The target is a tetratricopeptide repeat protein from Phycisphaerae.

Target sequence: MSERIEQLQKLLETDPNDPFCLYGLAQEYGKEDDHEQAVAWYDRTLEADANYCYAYYHKAKSLDELDRTEEARETLERGIERAQAVGDEKALGELAGYLDALT

Starting nanobody, numbered sequentially along the chain: QVQLVESGGGLVQAGGSLRLSCAASGRDFSTYISGWFRQAPGKEREFVAAINWVRDKTYYADSVKGRFTISRDNAKNTVYLQMNSLKPEDTAVYYCAALAVYPGEGGYDFSIYWGQGTQVTVSS

Predicted structure:
């Protein structure tokens, strides 16, 4: 486990359900190519905030790296629904574009 | 890149007060969480206090509750640690840390930055 991940986990002790910090931890695991952990922490992010649109995008990228491509498509479809529901046009465009690339 | 610069450390008698400052500078970032950590000689770096700029929450280690206060100035992008009723056990190098958020691929990116530290020495 990298020193950066340990330091980030320590900062999460201040608010263990902060979706911004949970998302950041998922990003750090993804940078280290630990996509199993990245997916788990994106799931924690979405548990804290189901409308965290970019968590769907990056979860799908990690699933694709793990050859779990059908799960990646399902994740993107859910992200599209959430981006539409909250009116996040930028996230919607990026989610839809990635889904198209996988189809 | 974000730079964190601490100031306000020094020598003070037990029972005295000091105010630490940590100014953040850089481009195209915002600060999400700021915190203070300290490291005494021969000991591990330990958490002191944190403030979440977005959720507007503060947190303190048990050893400093009631004596230390963390605060911020959004206009100056600066966080403060007011240290009252100082004890010799508070002697340490104090580091500020910040979780900085950037525009990035897929929405945003972030990084964690540390200052160089400022010495606080509390004499008995």
């Amino acid at each position: 486990m990298s020193e950066r991940i340990e330091q980030l986990q320590k900062l999460l002790e201040t608010d263990p359900n902060d979706p911004f910090c949970l998302y950041g931890l998922a990003q750090e695991y993804g940078k280290e190519d630990d996509h199993e952990q990245a997916v788990a922490w994106y799931d924690r992010t979405l548990e804290a905030d189901a409308n965290y649109c970019y968590a769907y995008y990056h979860k799908a990228k990690s699933l694709d790296e793990l050859d779990r491509t059908e799960e990646a498509r399902e994740t993107l479809e859910r992200g599209i629904e959430r981006a539409q529901a909250v009116g996040d046009e930028k996230a919607l465009g990026e989610l839809a574009g990635y889904l198209d690339a996988l189809t | 890149q974000v730079q964190l610069v601490e100031s306000g450390g020094g020598l003070v008698q037990a029972g005295g007060s000091l105010r630490l400052s940590c100014a953040a500078s850089g481009r195209d970032f915002s600060t999400y969480i700021s915190g203070w950590f300290r490291q005494a000689p021969g000991k591990e770096r330990e958490f002191v206090a944190a403030i979440n700029w977005v959720r507007d929450k503060t947190y303190y280690a048990d050893s400093v509750k009631g004596r230390f206060t963390i605060s911020r100035d959004n206009a100056k992008n600066t966080v403060y640690l007011q240290m009252n009723s100082l004890k010799p056990e508070d002697t340490a190098v104090y580091y500020c840390a910040a979780l900085a958020v950037y525009p990035g691929e897929g929405g945003y990116d972030f990084s964690i930055y540390w200052g160089q530290g400022t010495q606080v020495t509390v004499s008995s």

All structures and outcomes here are computed predictions, not laboratory measurements.

## Mutant 1: Leu99 and Phe110

The binder's CDR3 mutations Leu99→Phe and Phe110→Ile together decreased predicted affinity. Position 99 moved from target Phe20 to Leu8 and Leu11, while position 110 left Leu8 and Glu28 for Phe20 and Tyr23. Neither mutation could be blamed separately, and the starting design stayed.

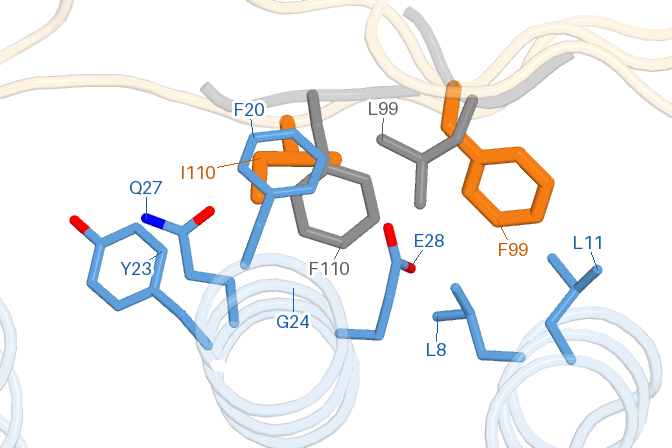
Leu99→Phe and Phe110→Ile, with old side chains gray, new ones orange, and target residues including Leu8, Leu11 and Phe20 blue. In every panel, a dashed line is a polar contact in that particular model; the description keeps to bonds found in a majority of the models.

## Mutant 2: Leu99

Leu99→Glu was strongly disfavored by the calculation and dropped. Leucine had rested against target Phe20, whereas the mutant could not be placed reliably. Burying a carboxylate beside that ring would probably be costly.

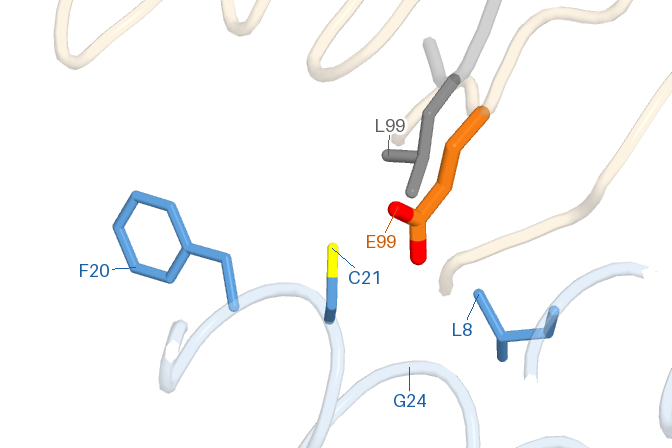
Leu99→Glu near target Leu8, Phe20, Cys21 and Gly24.

## Mutant 3: Val101 and Gly107

With Val101→Trp and Gly107→Val in CDR3, the nanobody was predicted to bind far worse. Val101 had touched target Phe20, and Gly107 had only grazed Tyr54 and Glu94. No dependable pose emerged, so crowding and lost loop flexibility remained guesses. Both mutations were discarded.

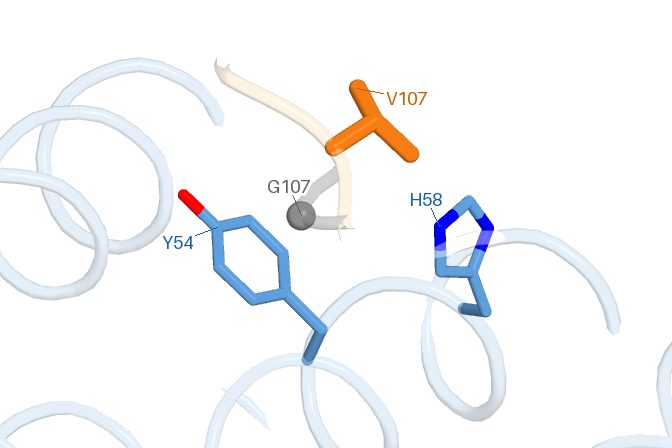
Gly107→Val near target Tyr54 and His58.

## Mutant 4: Leu99

Leu99→Asn lowered predicted affinity relative to the starting design. The model gave no trustworthy arrangement to compare with leucine's contact on target Phe20. Asparagine is similar in size but polar, which suggested that this position needed a hydrophobic side chain.

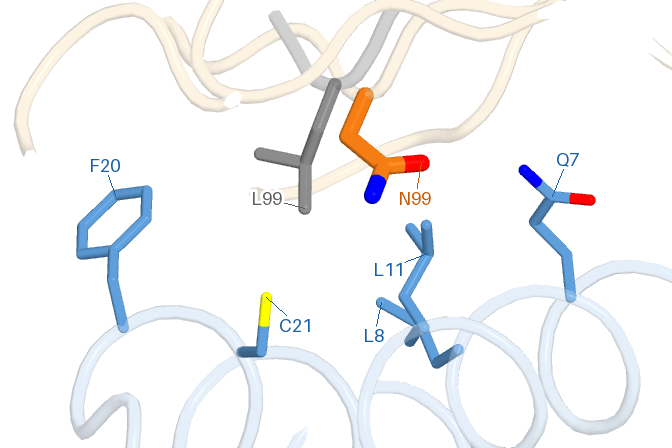
Leu99→Asn near target Leu8, Leu11 and Phe20.

## Mutant 5: Tyr32

Tyr32→Phe in CDR1 increased predicted affinity, giving the best design so far. Tyrosine had hydrogen-bonded to target Asp18 and lain against Asp18 and Phe20; phenylalanine lay against Phe20 and Cys21. Binder Asn52 also lost its bond to Asp18, but Ile33, Phe37 and Phe47 gained contacts with target Leu12, Gln7 and Lys10, respectively. Removing the hydroxyl may have let the ring settle onto a less polar patch.

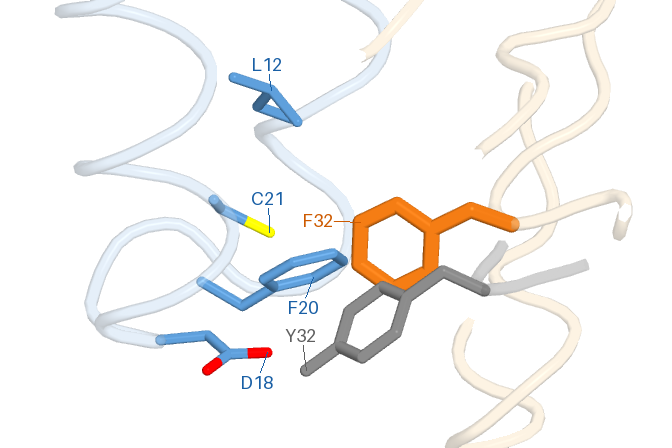
Tyr32→Phe with target Leu12, Asp18, Phe20 and Cys21.

## Mutant 6: Leu99

Added to the Phe32 design, Leu99→Phe was disfavored by the calculation and not kept. Leucine now contacted target Leu8, and the ring reached Leu11 and Phe20 as well. However, the pose shifted, separating binder Phe32 from target Cys21 and binder Ile33 from target Leu12. The extra bulk seemed to disturb neighboring packing.

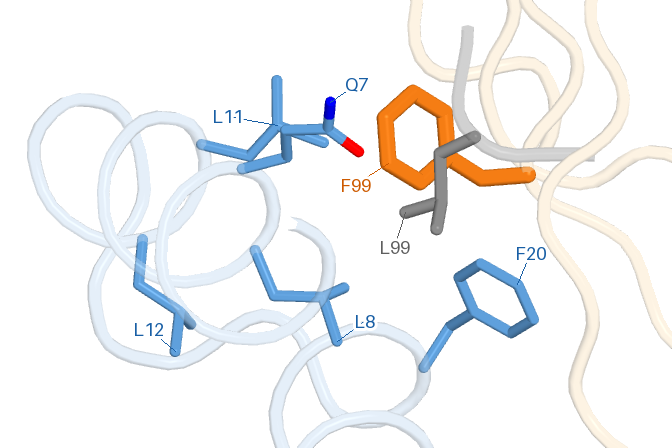
Leu99→Phe with target Leu8, Leu11, Leu12 and Phe20.

## Mutant 7: Arg55

Arg55→Asp in CDR2 sharply decreased predicted affinity, so arginine stayed. It had formed salt bridges with target Asp15 and Asp18, and its replacement left the docking uncertain. A negative charge facing this acidic loop would presumably be repelled.

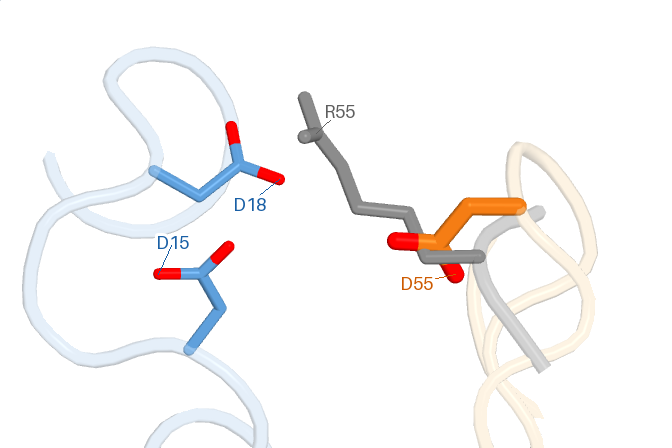
Arg55→Asp near target Asp15 and Asp18.

## Mutant 8: Ile112

The CDR3 mutant Ile112→Ser was predicted to bind worse and was set aside. Isoleucine had touched target Arg4 and Leu8, but serine reached only Arg4, and binder Ile33, Ala50 and Tyr59 lost contacts too. A short polar group was probably poor cover for Leu8.

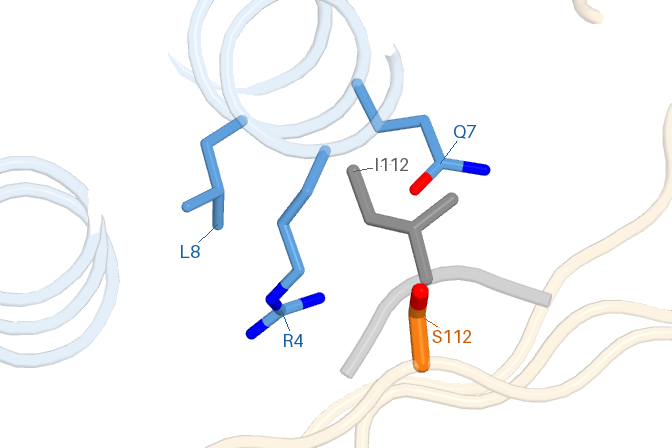
Ile112→Ser with target Arg4, Gln7 and Leu8.

## Mutant 9: Ser111

Ser111→Glu in CDR3 was strongly favored by the calculation and carried forward. Serine had merely brushed target Arg4, and glutamate found no consistent partner, so direct contacts did not explain the gain. Binder Tyr108 gained packing on target Tyr23 and hydrogen bonds to the backbone of Phe20 and Gly24, while other contacts disappeared, including binder Arg55's salt bridge to Asp18. A change in loop shape or longer-range attraction may have contributed.

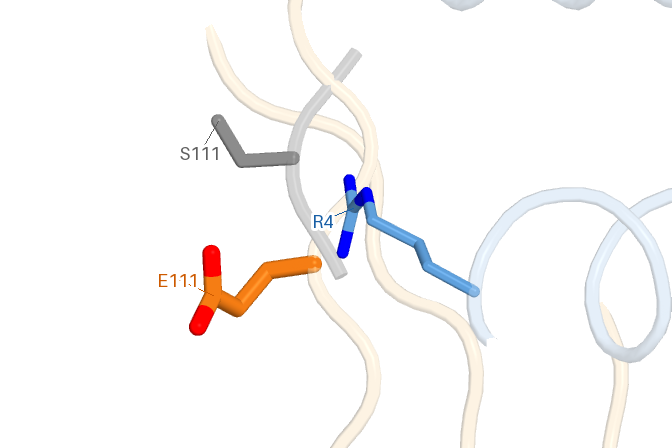
Ser111→Glu near target Arg4.

## Mutant 10: Phe110

Phe110→Gln, made on the Glu111 design, caused a large decrease in predicted affinity. The ring had covered target Leu8, Leu12, Gly24 and Glu28; glutamine left both leucines and hydrogen-bonded to the Phe20 backbone. Binder Tyr108 lost its recent gains. New salt bridges from binder Glu111 to target Arg4 and Lys31 apparently could not compensate, and phenylalanine was retained.

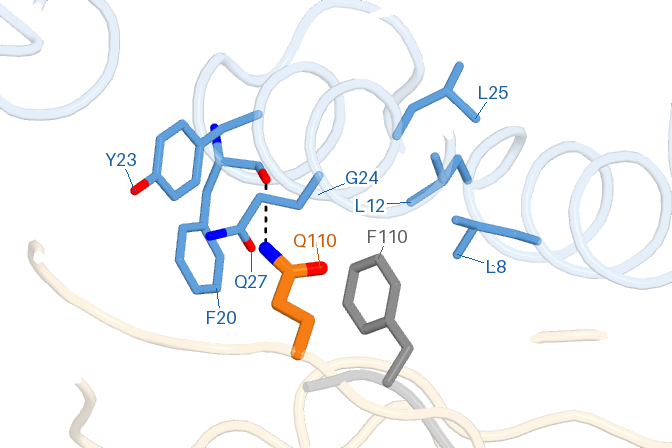
Phe110→Gln with target Leu8, Leu12, Phe20 and Gly24.

## Mutant 11: Ile33 and Lys57

Ile33→Val in CDR1 and Lys57→Ser in CDR2 together raised predicted affinity, and both entered the best design so far. Valine kept target Leu11 but released Leu12, which binder Phe32 picked up. Serine replaced lysine's salt bridge to target Asp15 with hydrogen bonds to Asp15 and the Thr14 backbone, and binder Asn52 and Arg55 gained contacts with Asp15. Smaller side chains may have allowed a closer fit, though neither mutation was tested alone.

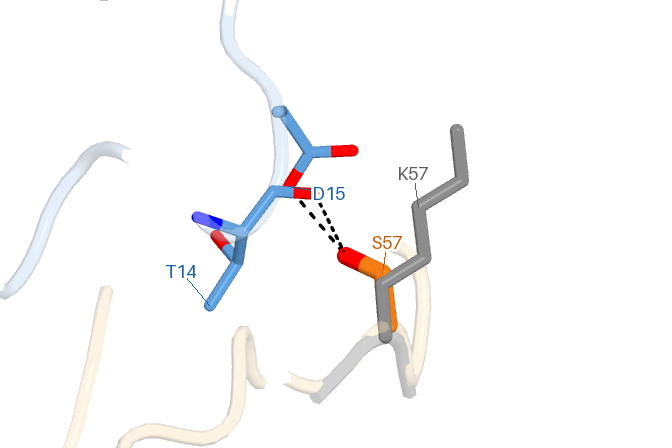
Lys57→Ser with target Thr14 and Asp15.

## Mutant 12: Leu99

On this updated design, Leu99→Phe was predicted to bind worse, and leucine stayed. The ring preserved contacts with target Leu8 and Leu12 and added Gly24 and Glu28. Meanwhile, binder Phe32 lost target Leu12 and binder Ser57 lost its hold on Thr14. Broader local packing again seemed to carry a cost elsewhere.

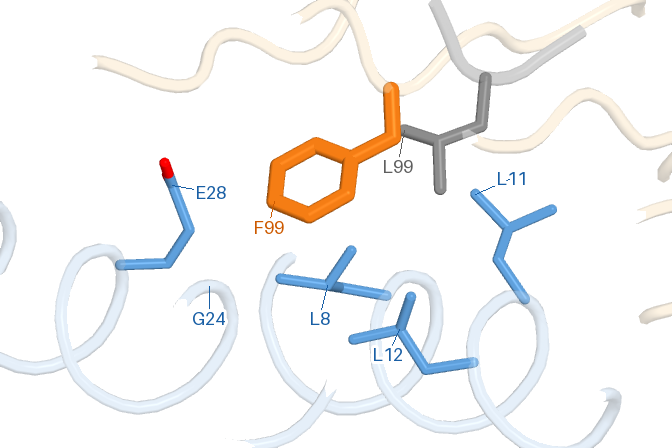
Leu99→Phe with target Leu8, Leu12, Gly24 and Glu28.

## Mutant 13: Ser57

Ser57→Ile was heavily disfavored by the calculation and discarded. Isoleucine still touched target Thr14 but had no hydroxyl to bond with its backbone or with Asp15. Binder Asn52 and Arg55 also lost contacts with the acidic loop, suggesting that these polar interactions depended on one another.

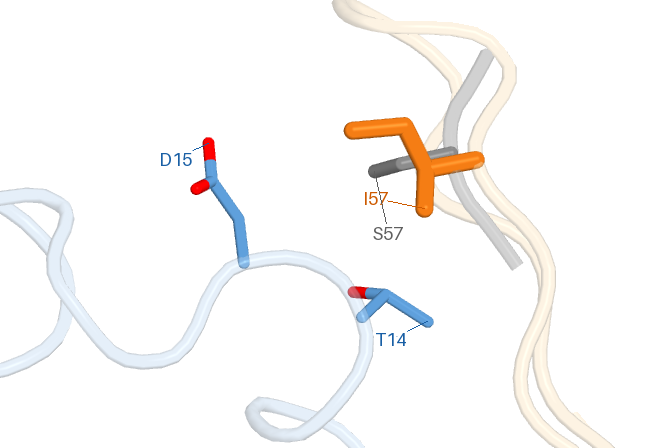
Ser57→Ile with target Thr14 and Asp15.

## Mutant 14: Gly35

With Gly35→Ala in CDR1, predicted affinity decreased, so glycine remained. Both residues only skimmed target Leu11. That leucine, however, exchanged binder Phe37 and Ala50 for Leu99 and Ile112, and Phe37 also lost target Gln7. Even one methyl group may have been enough to unsettle the packing.

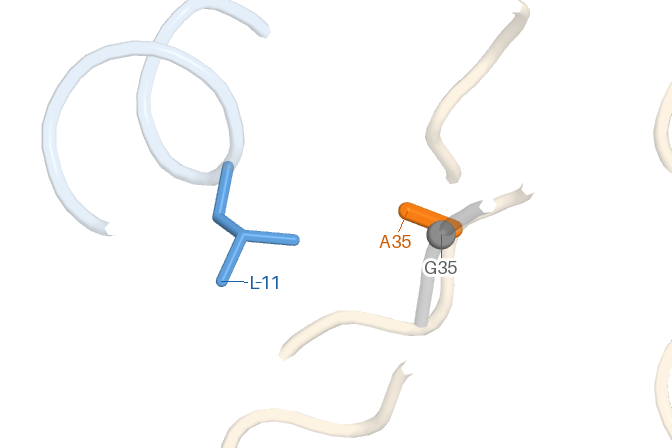
Gly35→Ala near target Leu11.

## Mutant 15: Leu99 and Ile112

Combining Leu99→Phe with Ile112→Phe gave a mutant predicted to bind much worse than the best design so far. Position 99 kept target Leu8 but traded Leu12 for Arg4 and Glu28, and position 112 moved from Leu8 to Arg4. The pose changed, bringing framework Phe37 and Phe47 toward the target's N terminus. The two rings together were probably too bulky for the previous fit.

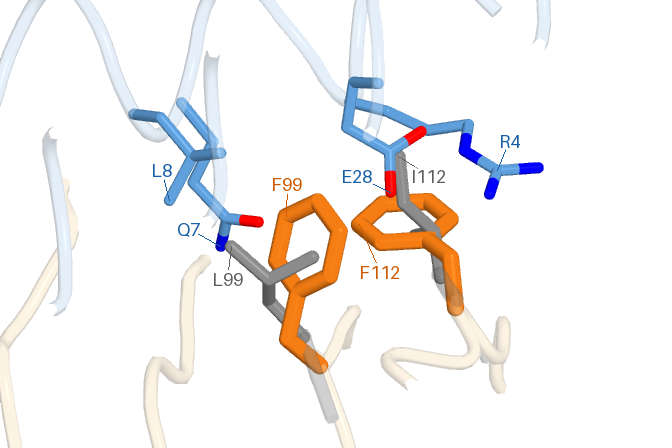
Leu99→Phe and Ile112→Phe with target Arg4, Gln7, Leu8 and Glu28, the old binder superimposed on the new pose.

## Mutant 16: Ser57 and Tyr59

Ser57→Glu with Tyr59→Arg in CDR2 greatly decreased predicted affinity, and neither was kept. Glutamate lacked serine's hydrogen bonds to target Thr14 and Asp15. Arginine retained tyrosine's packing on target Glu13 and Thr14 and added a salt bridge to Glu13, but approached the positive Lys10. Either mutation could have introduced repulsion, and their effects were not separated.

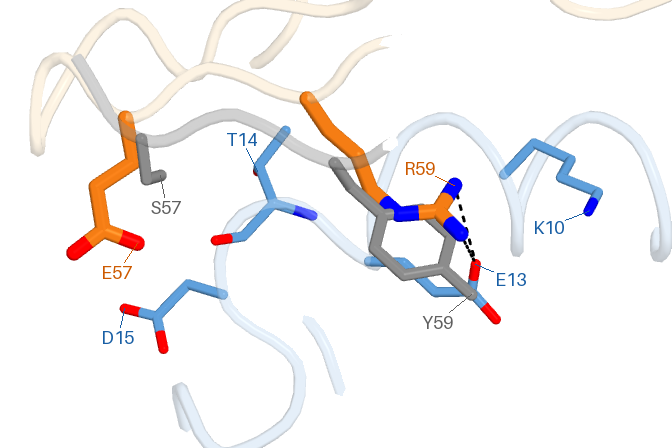
Ser57→Glu and Tyr59→Arg with target Lys10, Glu13, Thr14 and Asp15.

## Mutant 17: Phe110

Phe110→Val was strongly disfavored by the calculation and dropped. Phenylalanine had spanned target Leu8, Leu12, Phe20 and Gly24, whereas valine made only a hydrogen bond from its backbone to target Lys31. Although hydrophobic, valine was probably too short to fill this space.

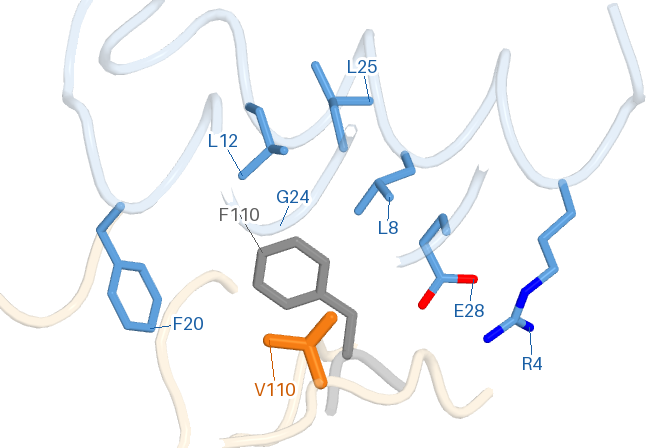
Phe110→Val with target Leu8, Leu12, Phe20 and Gly24.

## What this target wants

The best design overall was mutant 11, carrying Tyr32→Phe, Ile33→Val, Lys57→Ser and Ser111→Glu. It was predicted to bind far better than the start, with a confidently modelled interface.

Final sequence: QVQLVESGGGLVQAGGSLRLSCAASGRDFSTFVSGWFRQAPGKEREFVAAINWVRDSTYYADSVKGRFTISRDNAKNTVYLQMNSLKPEDTAVYYCAALAVYPGEGGYDFEIYWGQGTQVTVSS

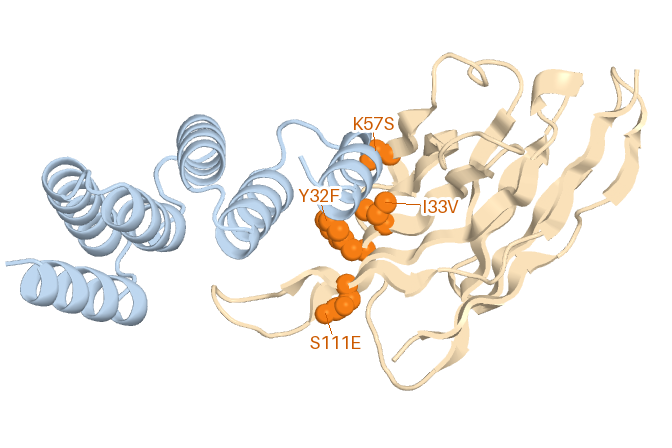
The final complex, with the target pale blue, the binder pale orange and the mutated side chains as orange spheres.

The predictions favored closely fitted hydrophobic side chains over the target's helical surface at Leu8, Leu11, Leu12, Phe20 and Gly24. On the binder, that meant phenylalanine at 32 and 110, leucine at 99 and isoleucine at 112, supported by Val101 and Tyr108. At the target's Thr14, Asp15 and Asp18, they favored a polar CDR2 with a positive Arg55 and a small hydrogen-bonding Ser57, the latter introduced alongside Val33. Glutamate at binder position 111 was strongly favored despite having no steady partner.

The changes to avoid, by these calculations, were polar residues or phenylalanine at 99, smaller side chains at 110, serine at 112, an acid at 55, loss of the hydrogen bonds at 57, and added bulk at 35. Extra contacts at one position often failed to raise predicted affinity when established contacts elsewhere were lost.